# A nanobody against bacterial ribosomal protein uS5

The surface this nanobody covered on uS5, a protein of the small ribosomal subunit, was made of strands and neighbouring helices, with nonpolar patches set among charged side chains. All structures and binding outcomes here were computed with a model rather than measured.

Target sequence: MQRQQRGQRDRNRDREQESNEIESVVNIRRVAKTVAGGRRFTFNALMVVGDGDGRVGMGQGRAGEVPDAIRKGSSNAKRNMISVPRNGTTIPQQIVSKYDGAKVLLKPAAPGTGVRAGAAVRAVIEAAGIKDILTKSLGSANHTNIVRATLKGLQQMRALPERNPKGNSASKDEAPKDETLGDQTSDASQEEAQ

Starting nanobody: QVKLQESGGGLVQPGESLTLSCAVSVRTFGILYHGWYRQAPGKQREMVASITILGQPLYLDSVKGRFTVSRDNTKNTVKLQMNSLKPEDTAIYYCNALTMEGGRHTFYWGQGTQVTVSS

This is the structural model for those sequences.
């Protein structure tokens, strides 16, 4: 008997979705609040979590101490994970994604290229399990908005048939969508507005 | 399972510098975050500096520009360079680390090292 305890440690796939294997603390900020009697400080931790296999999320946590902020941010990120399409070790298509002044270009890359990305974009890319990609941050340097823009771009990609077993009419219309961007200097407002 | 050991504290005069070092046990991997904290007598512990594995530092306002945190993955150490020390920096300094192993967050703390800046 005993032997049977298989440690399904492997946790098998049916539990993988809850076991987030890759986490990154992208940024931690100290935030002052003016309250009666003076100033109070809290911390905000920006977390990215993923399974290394196509699921990734972000979350922020606020607390009076850093460890608690990280814990809350991780929990929030796990509740907001999305599935992103991949093409082998890279992404299916190029996209430019914007969020609140942040603007991120994501480009497919050949196997062996590696991840070329700044820290915030890299955290998302690696947590999603993408191994080859070229990226460029073209707008605001705000880490939160960069992470959101990256996730938004990944979520909006159309999944390609992995390897078209026969009709390779695959989208040859890589539509030359938008390269219309004017350089933007002021970082826009943020959040809640959505 | 992770052990942290601070070193480099001591007694100095105002304006001098110290470098604190935090040795992390060699069997450690997957560390996501390091922090340096301090606690002066009669005061609450406060975060002085932190650094994520992605290299993003954060500093307490009163030490910004004077203290620098850095991490050396090849030697498994985290350092806090403290320049222009002031009597107000006198405290026991602790390092900590966040690991993620098996899907669980674990925070480890060192035993602390005393820094005293004579007034």
């Amino acid at each position: 008997m005993q032997r049977q305890q298989r440690g399904q440690r492997d946790r098998n796939r049916d539990r993988e979705q809850e076991s987030n294997e890759i986490e990154s603390v992208v940024n931690i900020r100290r935030v002052a609040k003016t309250v009666a009697g003076g100033r109070r400080f809290t911390f905000n931790a920006l977390m990215v979590v993923g399974d290394g296999d196509g699921r990734v999320g972000m979350g922020q946590g606020r607390a009076g101490e850093v460890p608690d902020a990280i814990r809350k941010g991780s929990s929030n990120a796990k509740r907001n994970m999305i599935s992103v399409p991949r093409n082998g070790t890279t992404i299916p298509q190029q996209i430019v994604s914007k969020y609140d002044g942040a603007k991120v270009l994501l480009k497919p890359a050949a196997p062996g290229t590696g991840v070329r990305a700044g820290a915030a974009v890299r955290a998302v890319i690696e947590a999603a399990g993408i191994k080859d990609i070229l990226t460029k941050s073209l707008g605001s340097a705000n880490h939160t908005n960069i992470v959101r823009a990256t996730l938004k771009g990944l979520q909006q990609m159309r999944a390609l048939p992995e390897r078209n077993p026969k009709g390779n009419s695959a989208s040859k219309d890589e539509a030359p969508k938008d390269e219309t961007l004017g350089d933007q200097t002021s970082d826009a407002s943020q959040e809640e507005a959505q | 399972q992770v052990k942290l050991q601070e070193s480099g504290g001591g007694l100095v005069q105002p304006g001098e510098s110290l470098t604190l070092s935090c040795a992390v046990s060699v069997r450690t991997f997957g560390i996501l975050y390091h922090g340096w904290y301090r606690q002066a007598p009669g005061k609450q512990r406060e975060m002085v500096a932190s650094i994520t594995i992605l290299g993003q530092p954060l500093y307490l306002d009163s030490v910004k520009g004077r203290f620098t945190v850095s991490r050396d993955n090849t030697k498994n150490t985290v350092k806090l360079q403290m320049n222009s020390l002031k009597p107000e920096d006198t405290a026991i300094y602790y390092c900590n680390a966040l690991t993620m192993e098996g899907g669980r967050h674990t925070f480890y703390w060192g035993q602390g090292t005393q820094v005293t800046v004579s007034s």

Numbering is sequential along each chain and follows no antibody scheme. Each mutant was made from, and compared with, the best nanobody so far, called the template.

## The strands and flanking helices

The first mutant was Y33→T + L58→R. In CDR1, Y33 had touched target I28, V66 and I70; in CDR2, L58 had touched target I28, R29 and F43. With the starting design as baseline, the pair greatly lowered predicted affinity. No reliable pose emerged. Removing a ring from a nonpolar patch, or bringing positive charge near target R29, could have been responsible.

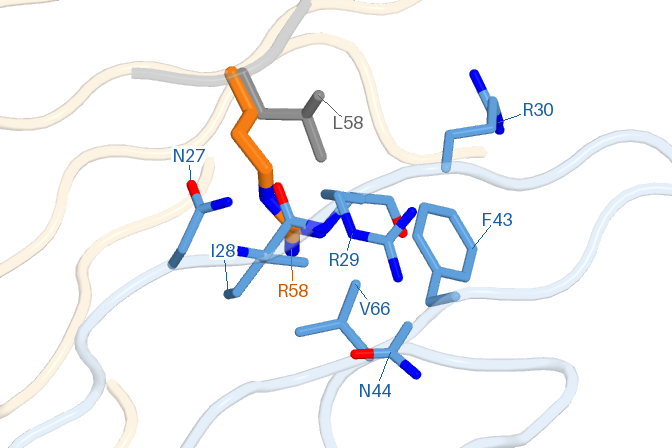
L58→R laid onto the template's pose near target I28, R29 and F43, with the old side chain gray, the new one orange and target residues blue. Dashes in these pictures mark polar contacts in a single prediction; the text counts only contacts that most of the models share.

In L54→Y + L98→F, the CDR2 leucine had rested on target A119 and the CDR3 leucine on target I70. Where these replacements were made, predicted affinity climbed, and the mutant became the template. In a shifted pose, Y54 also reached target R122 and A123 and hydrogen-bonded to E126, while F98 added target P67. The larger rings probably covered more helix surface, though neither was tested alone.

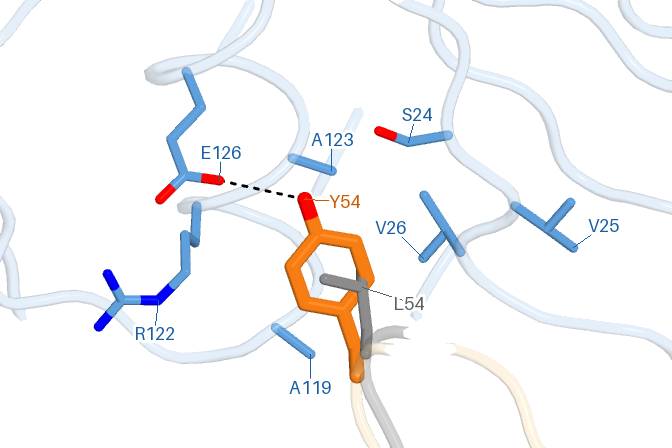
L54→Y beside target A119, R122, A123 and E126.

Next came L32→K + T52→N + H105→R. L32 (CDR1) had lain against target E23 and V25, and T52 (CDR2) against V25; H105 (CDR3) had hydrogen-bonded to target E23 and touched R71. The model said the trio severely weakened the interface, and it found no convincing placement. More polar side chains may have suited target V25 poorly.

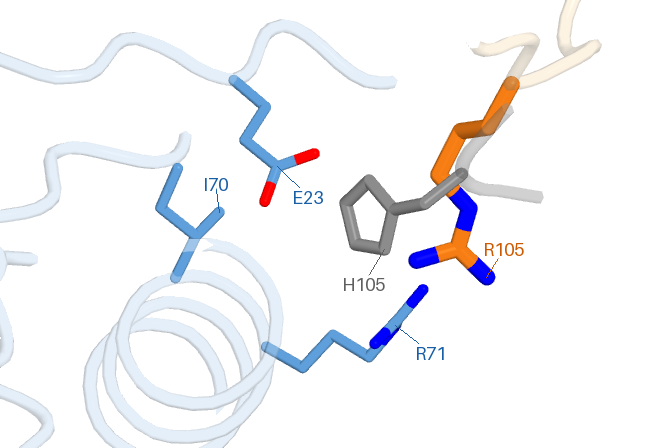
H105→R laid onto the template's pose near target E23, I70 and R71.

Y33→D + Y54→D replaced the tyrosines covering target V66 and I70 and the target's A119 helix, respectively. Carrying both aspartates, the binder was heavily impaired in predicted binding and had no dependable pose. Short, charged side chains are costly to strip of water and probably could not stand in for the rings.

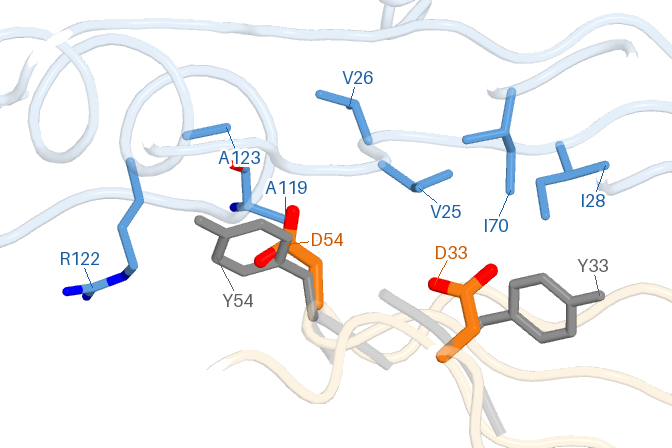
Y33→D and Y54→D laid onto the template's pose near target I70, A119 and A123.

## The acidic edge and the strand face

Y59→D + G103→W altered two fringe positions: Y59 in CDR2 had grazed target R30, and G103 in CDR3 had grazed target E21. Put simply, the binder was predicted to stick about as before, so the template stayed. D59 still brushed R30, while W103 hydrogen-bonded to target E21 and touched E23, V49 and K78. The contacts did not explain why this extra coverage brought no gain.

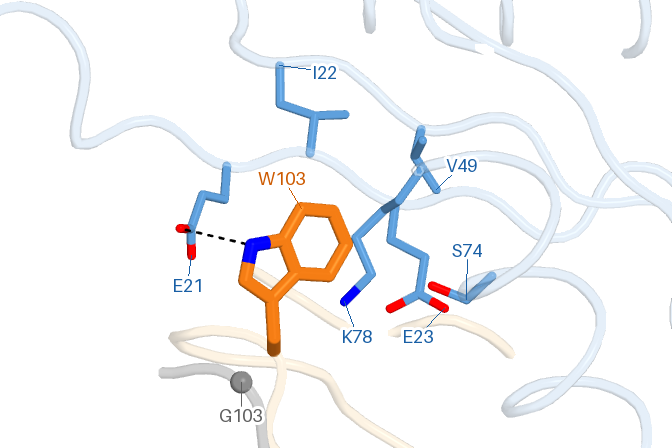
G103→W among target E21, E23, V49 and K78.

In L32→W + T52→V + M100→Q, the first two residues had shared target V25, L32 had also touched target E23, and M100 in CDR3 had met target E21 and E23. Against the template, the set sharply lowered computed affinity. The binder shifted, with W32 hydrogen-bonding to the backbone of target E23 and Q100 to target E21. V52 kept target V25 but W32 left it, while Y54 lost target A123 and F98 lost target P67. The new bonds apparently did not repay the lost packing.

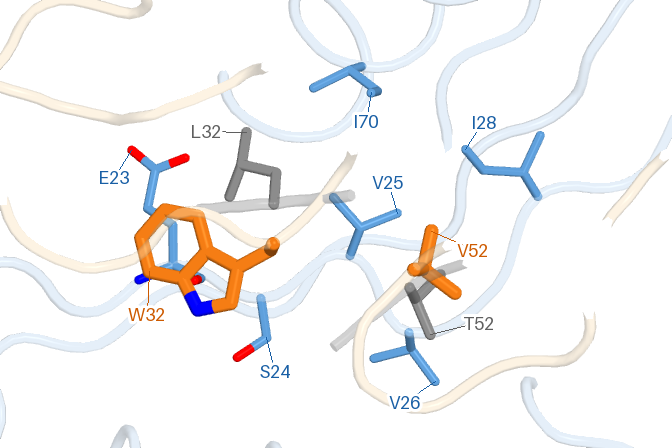
L32→W and T52→V by target E23, S24 and V25.

L32→K + L58→W + G103→H changed the leucine on target E23 and V25, the leucine on I28, R29 and F43, and the glycine near E21. Where these were made, modelled affinity fell steeply. The pose moved: K32 bonded to the backbone of target E23 but left V25, W58 traded target R29 and F43 for R30, and H103 only skimmed target K78. H105 also lost its bond to target E23. Giving up the leucines' nonpolar contacts was a plausible cause.

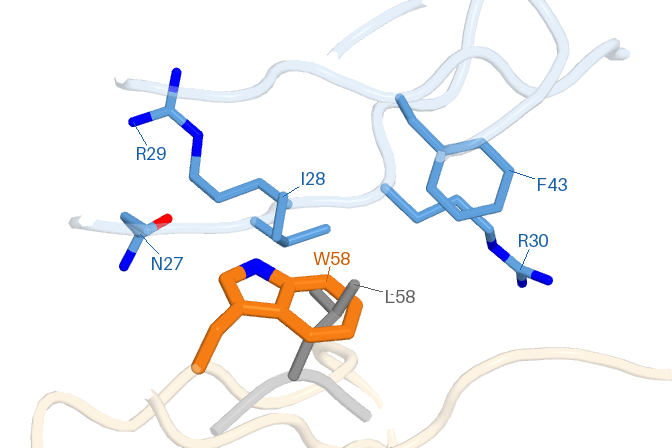
L58→W beside target I28, R30 and F43.

## The helix faces

Y33→L + Y54→E + G103→D replaced the rings on target V66 and I70 and on the A119 helix, along with the glycine near target E21. The model said this weakened the interface drastically, leaving no trustworthy pose. The new acids may have been repelled by target E126 and E21, and leucine offered less surface than tyrosine.

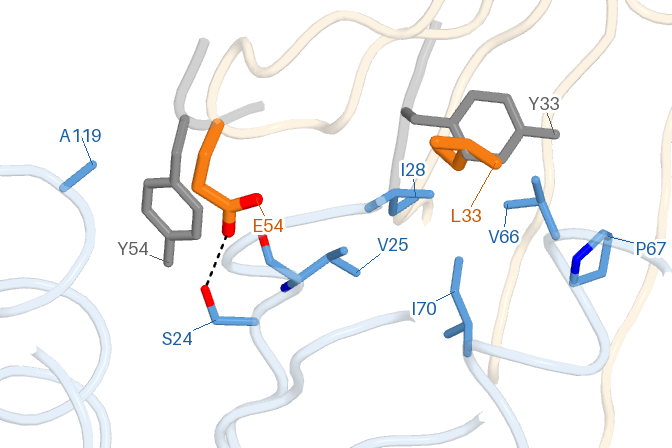
Y33→L and Y54→E with target V66, I70 and A119.

L32→G + Y33→K + G103→A changed the CDR1 pair that had covered target E23, V25, V66 and I70, and the glycine beside target E21. Carrying these, the binder was far worse than the template in predicted binding and could not be placed with confidence. CDR1 had probably lost too much nonpolar surface.

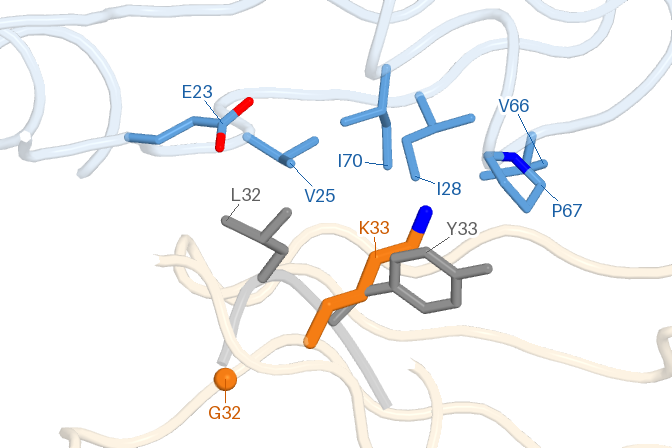
L32→G and Y33→K laid onto the template's pose near target V25, V66 and I70.

In Y54→I + L58→F + F98→W, Y54 had lain along the target's A119 helix, L58 on target I28, R29 and F43, and F98 on target P67 and I70. Put simply, the mutant was expected to stick far less tightly, and its pose was uncertain. All the new side chains were hydrophobic, which suggested that shape, or the tyrosine's hydroxyl, mattered too.

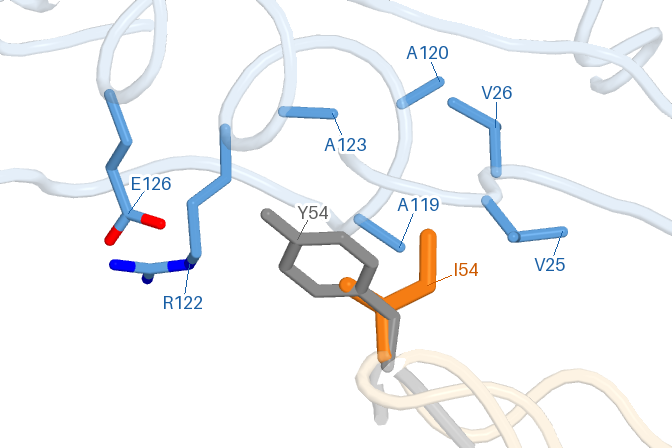
Y54→I laid onto the template's pose near target A119, A123 and E126.

Q56→S + F98→E + H105→Y followed. Q56 in CDR2 had hydrogen-bonded to target H143 and H105 to target E23, while F98 had covered target P67 and I70. With the template as baseline, the set greatly lowered predicted affinity. No reliable contacts could be read, but a carboxylate facing that nonpolar helix surface was a likely liability.

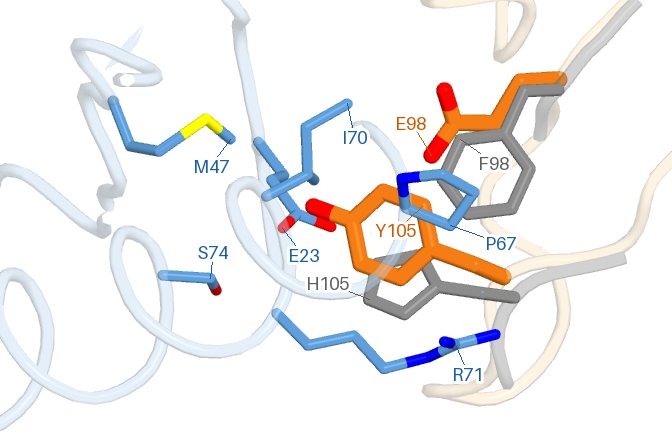
F98→E and H105→Y laid onto the template's pose near target E23, P67 and I70.

In Y33→W + H34→V + H105→R, Y33 had touched target V66 and I70, its CDR1 neighbour H34 had no lasting partner, and H105 had met target E23 and R71. Where these were made, predicted affinity rose, giving a new template. The pose shifted, and W33 and F98 both reached target V25 as L32 left it. R105 formed a salt bridge with target E23 and a hydrogen bond to S74, although it lay near the like charge of target K78. V34 made no steady contact. Broader ring packing and charge pairing probably helped, but their shares could not be separated.

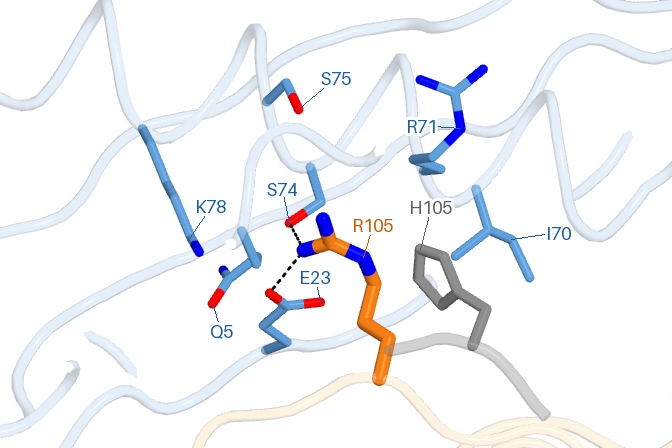
H105→R among target E23, R71, S74 and K78.

## CDR3 and the target's N-terminal loop

Y59→D + G102→N + G103→A involved little contact: Y59 had brushed target R30, G103 had brushed target E21, and G102 had no steady partner. The model said the trio weakened the interface, and it was dropped. None of the new residues held the target steadily; elsewhere, binder L60 gained target R30 and R105 lost target R71. These small changes did not clearly explain the decline.

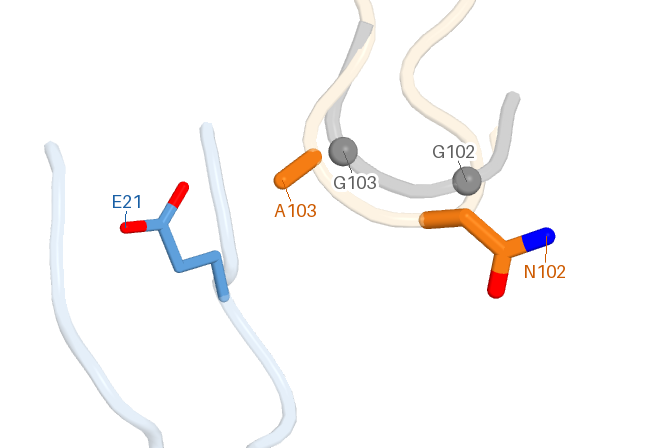
G102→N and G103→A with target E21.

In M100→I + R104→Y, M100 had rested on target E23, while R104 had no regular contact. Carrying the pair, the binder was essentially unchanged in predicted binding, and the template stayed. I100 kept target E23, and in a shifted pose Y104 lay along target R15, E16 and Q17. New backbone hydrogen bonds appeared, but losses, including binder D61's salt bridge with target R30, may have offset the gains.

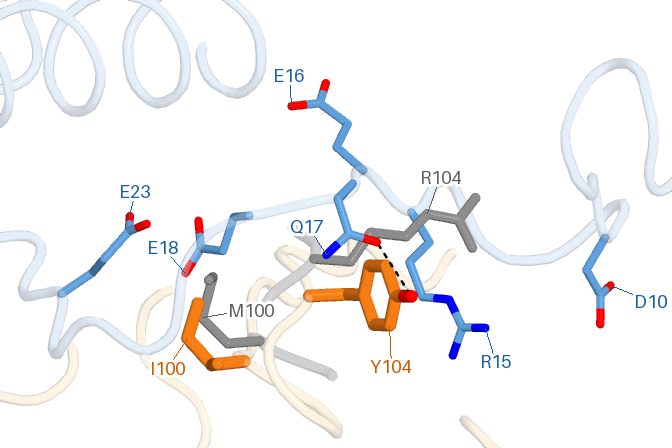
M100→I and R104→Y near target R15, E16, Q17 and E23.

G102→N + R104→K + T106→G changed CDR3 residues that had all lacked steady target contacts. Put simply, the binder was predicted to stick more tightly, and the set was kept. The pose shifted, with K104 forming a salt bridge to target E16, G106 skimming target D14 to E16, and N102 remaining unengaged. Q56 left target H143. The charge pair, perhaps with room made by glycine, may have helped CDR3 settle against the loop.

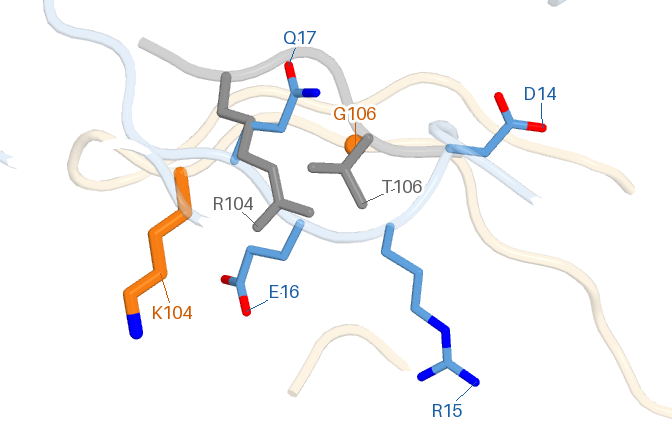
R104→K and T106→G near target D14 to Q17, with the old binder laid onto the new pose.

## The whole interface

This last mutant was the best design, with a confidently modelled interface and far better predicted binding than the start. It carried Y33→W + H34→V + L54→Y + L98→F + G102→N + R104→K + H105→R + T106→G.

Final sequence: QVKLQESGGGLVQPGESLTLSCAVSVRTFGILWVGWYRQAPGKQREMVASITIYGQPLYLDSVKGRFTVSRDNTKNTVKLQMNSLKPEDTAIYYCNAFTMENGKRGFYWGQGTQVTVSS

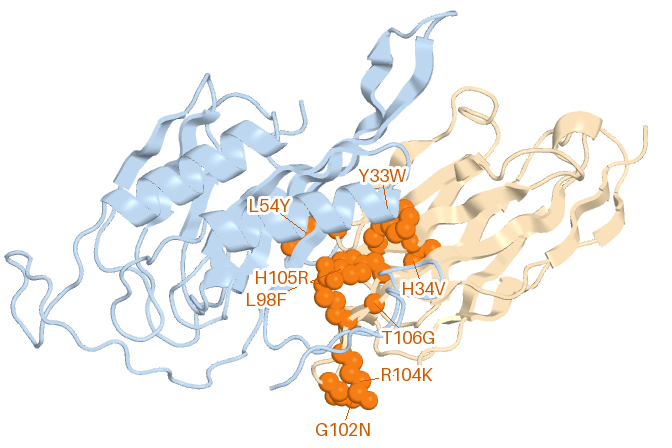
The final complex, with the target pale blue, the binder pale orange and side chains that differ from the start as orange spheres.

The predictions favored an aromatic centre, with binder W33 and F98 over target V25 and I70. They also favored tyrosine at binder position 54, which finally covered target V26, A119 and A123 and hydrogen-bonded to S24. Binder L58 and framework M47 covered target F43, and L32 rested on target E23. At the acidic edge, the preferred design paired binder K104 with target E16 and R105 with target E23, while the CDR3 backbone bonded to that of target D14, Q17 and S19.

The predictions disfavored mutants with charged or smaller side chains in place of the rings at binder positions 33, 54 and 98, as well as every mutant that replaced L32 or L58. Added bulk at the fringe brought no clear gain. Because replacements always came in groups, these preferences applied to combinations, and the best one joined well-fitted rings on the nonpolar surface with positive side chains facing the target's glutamates.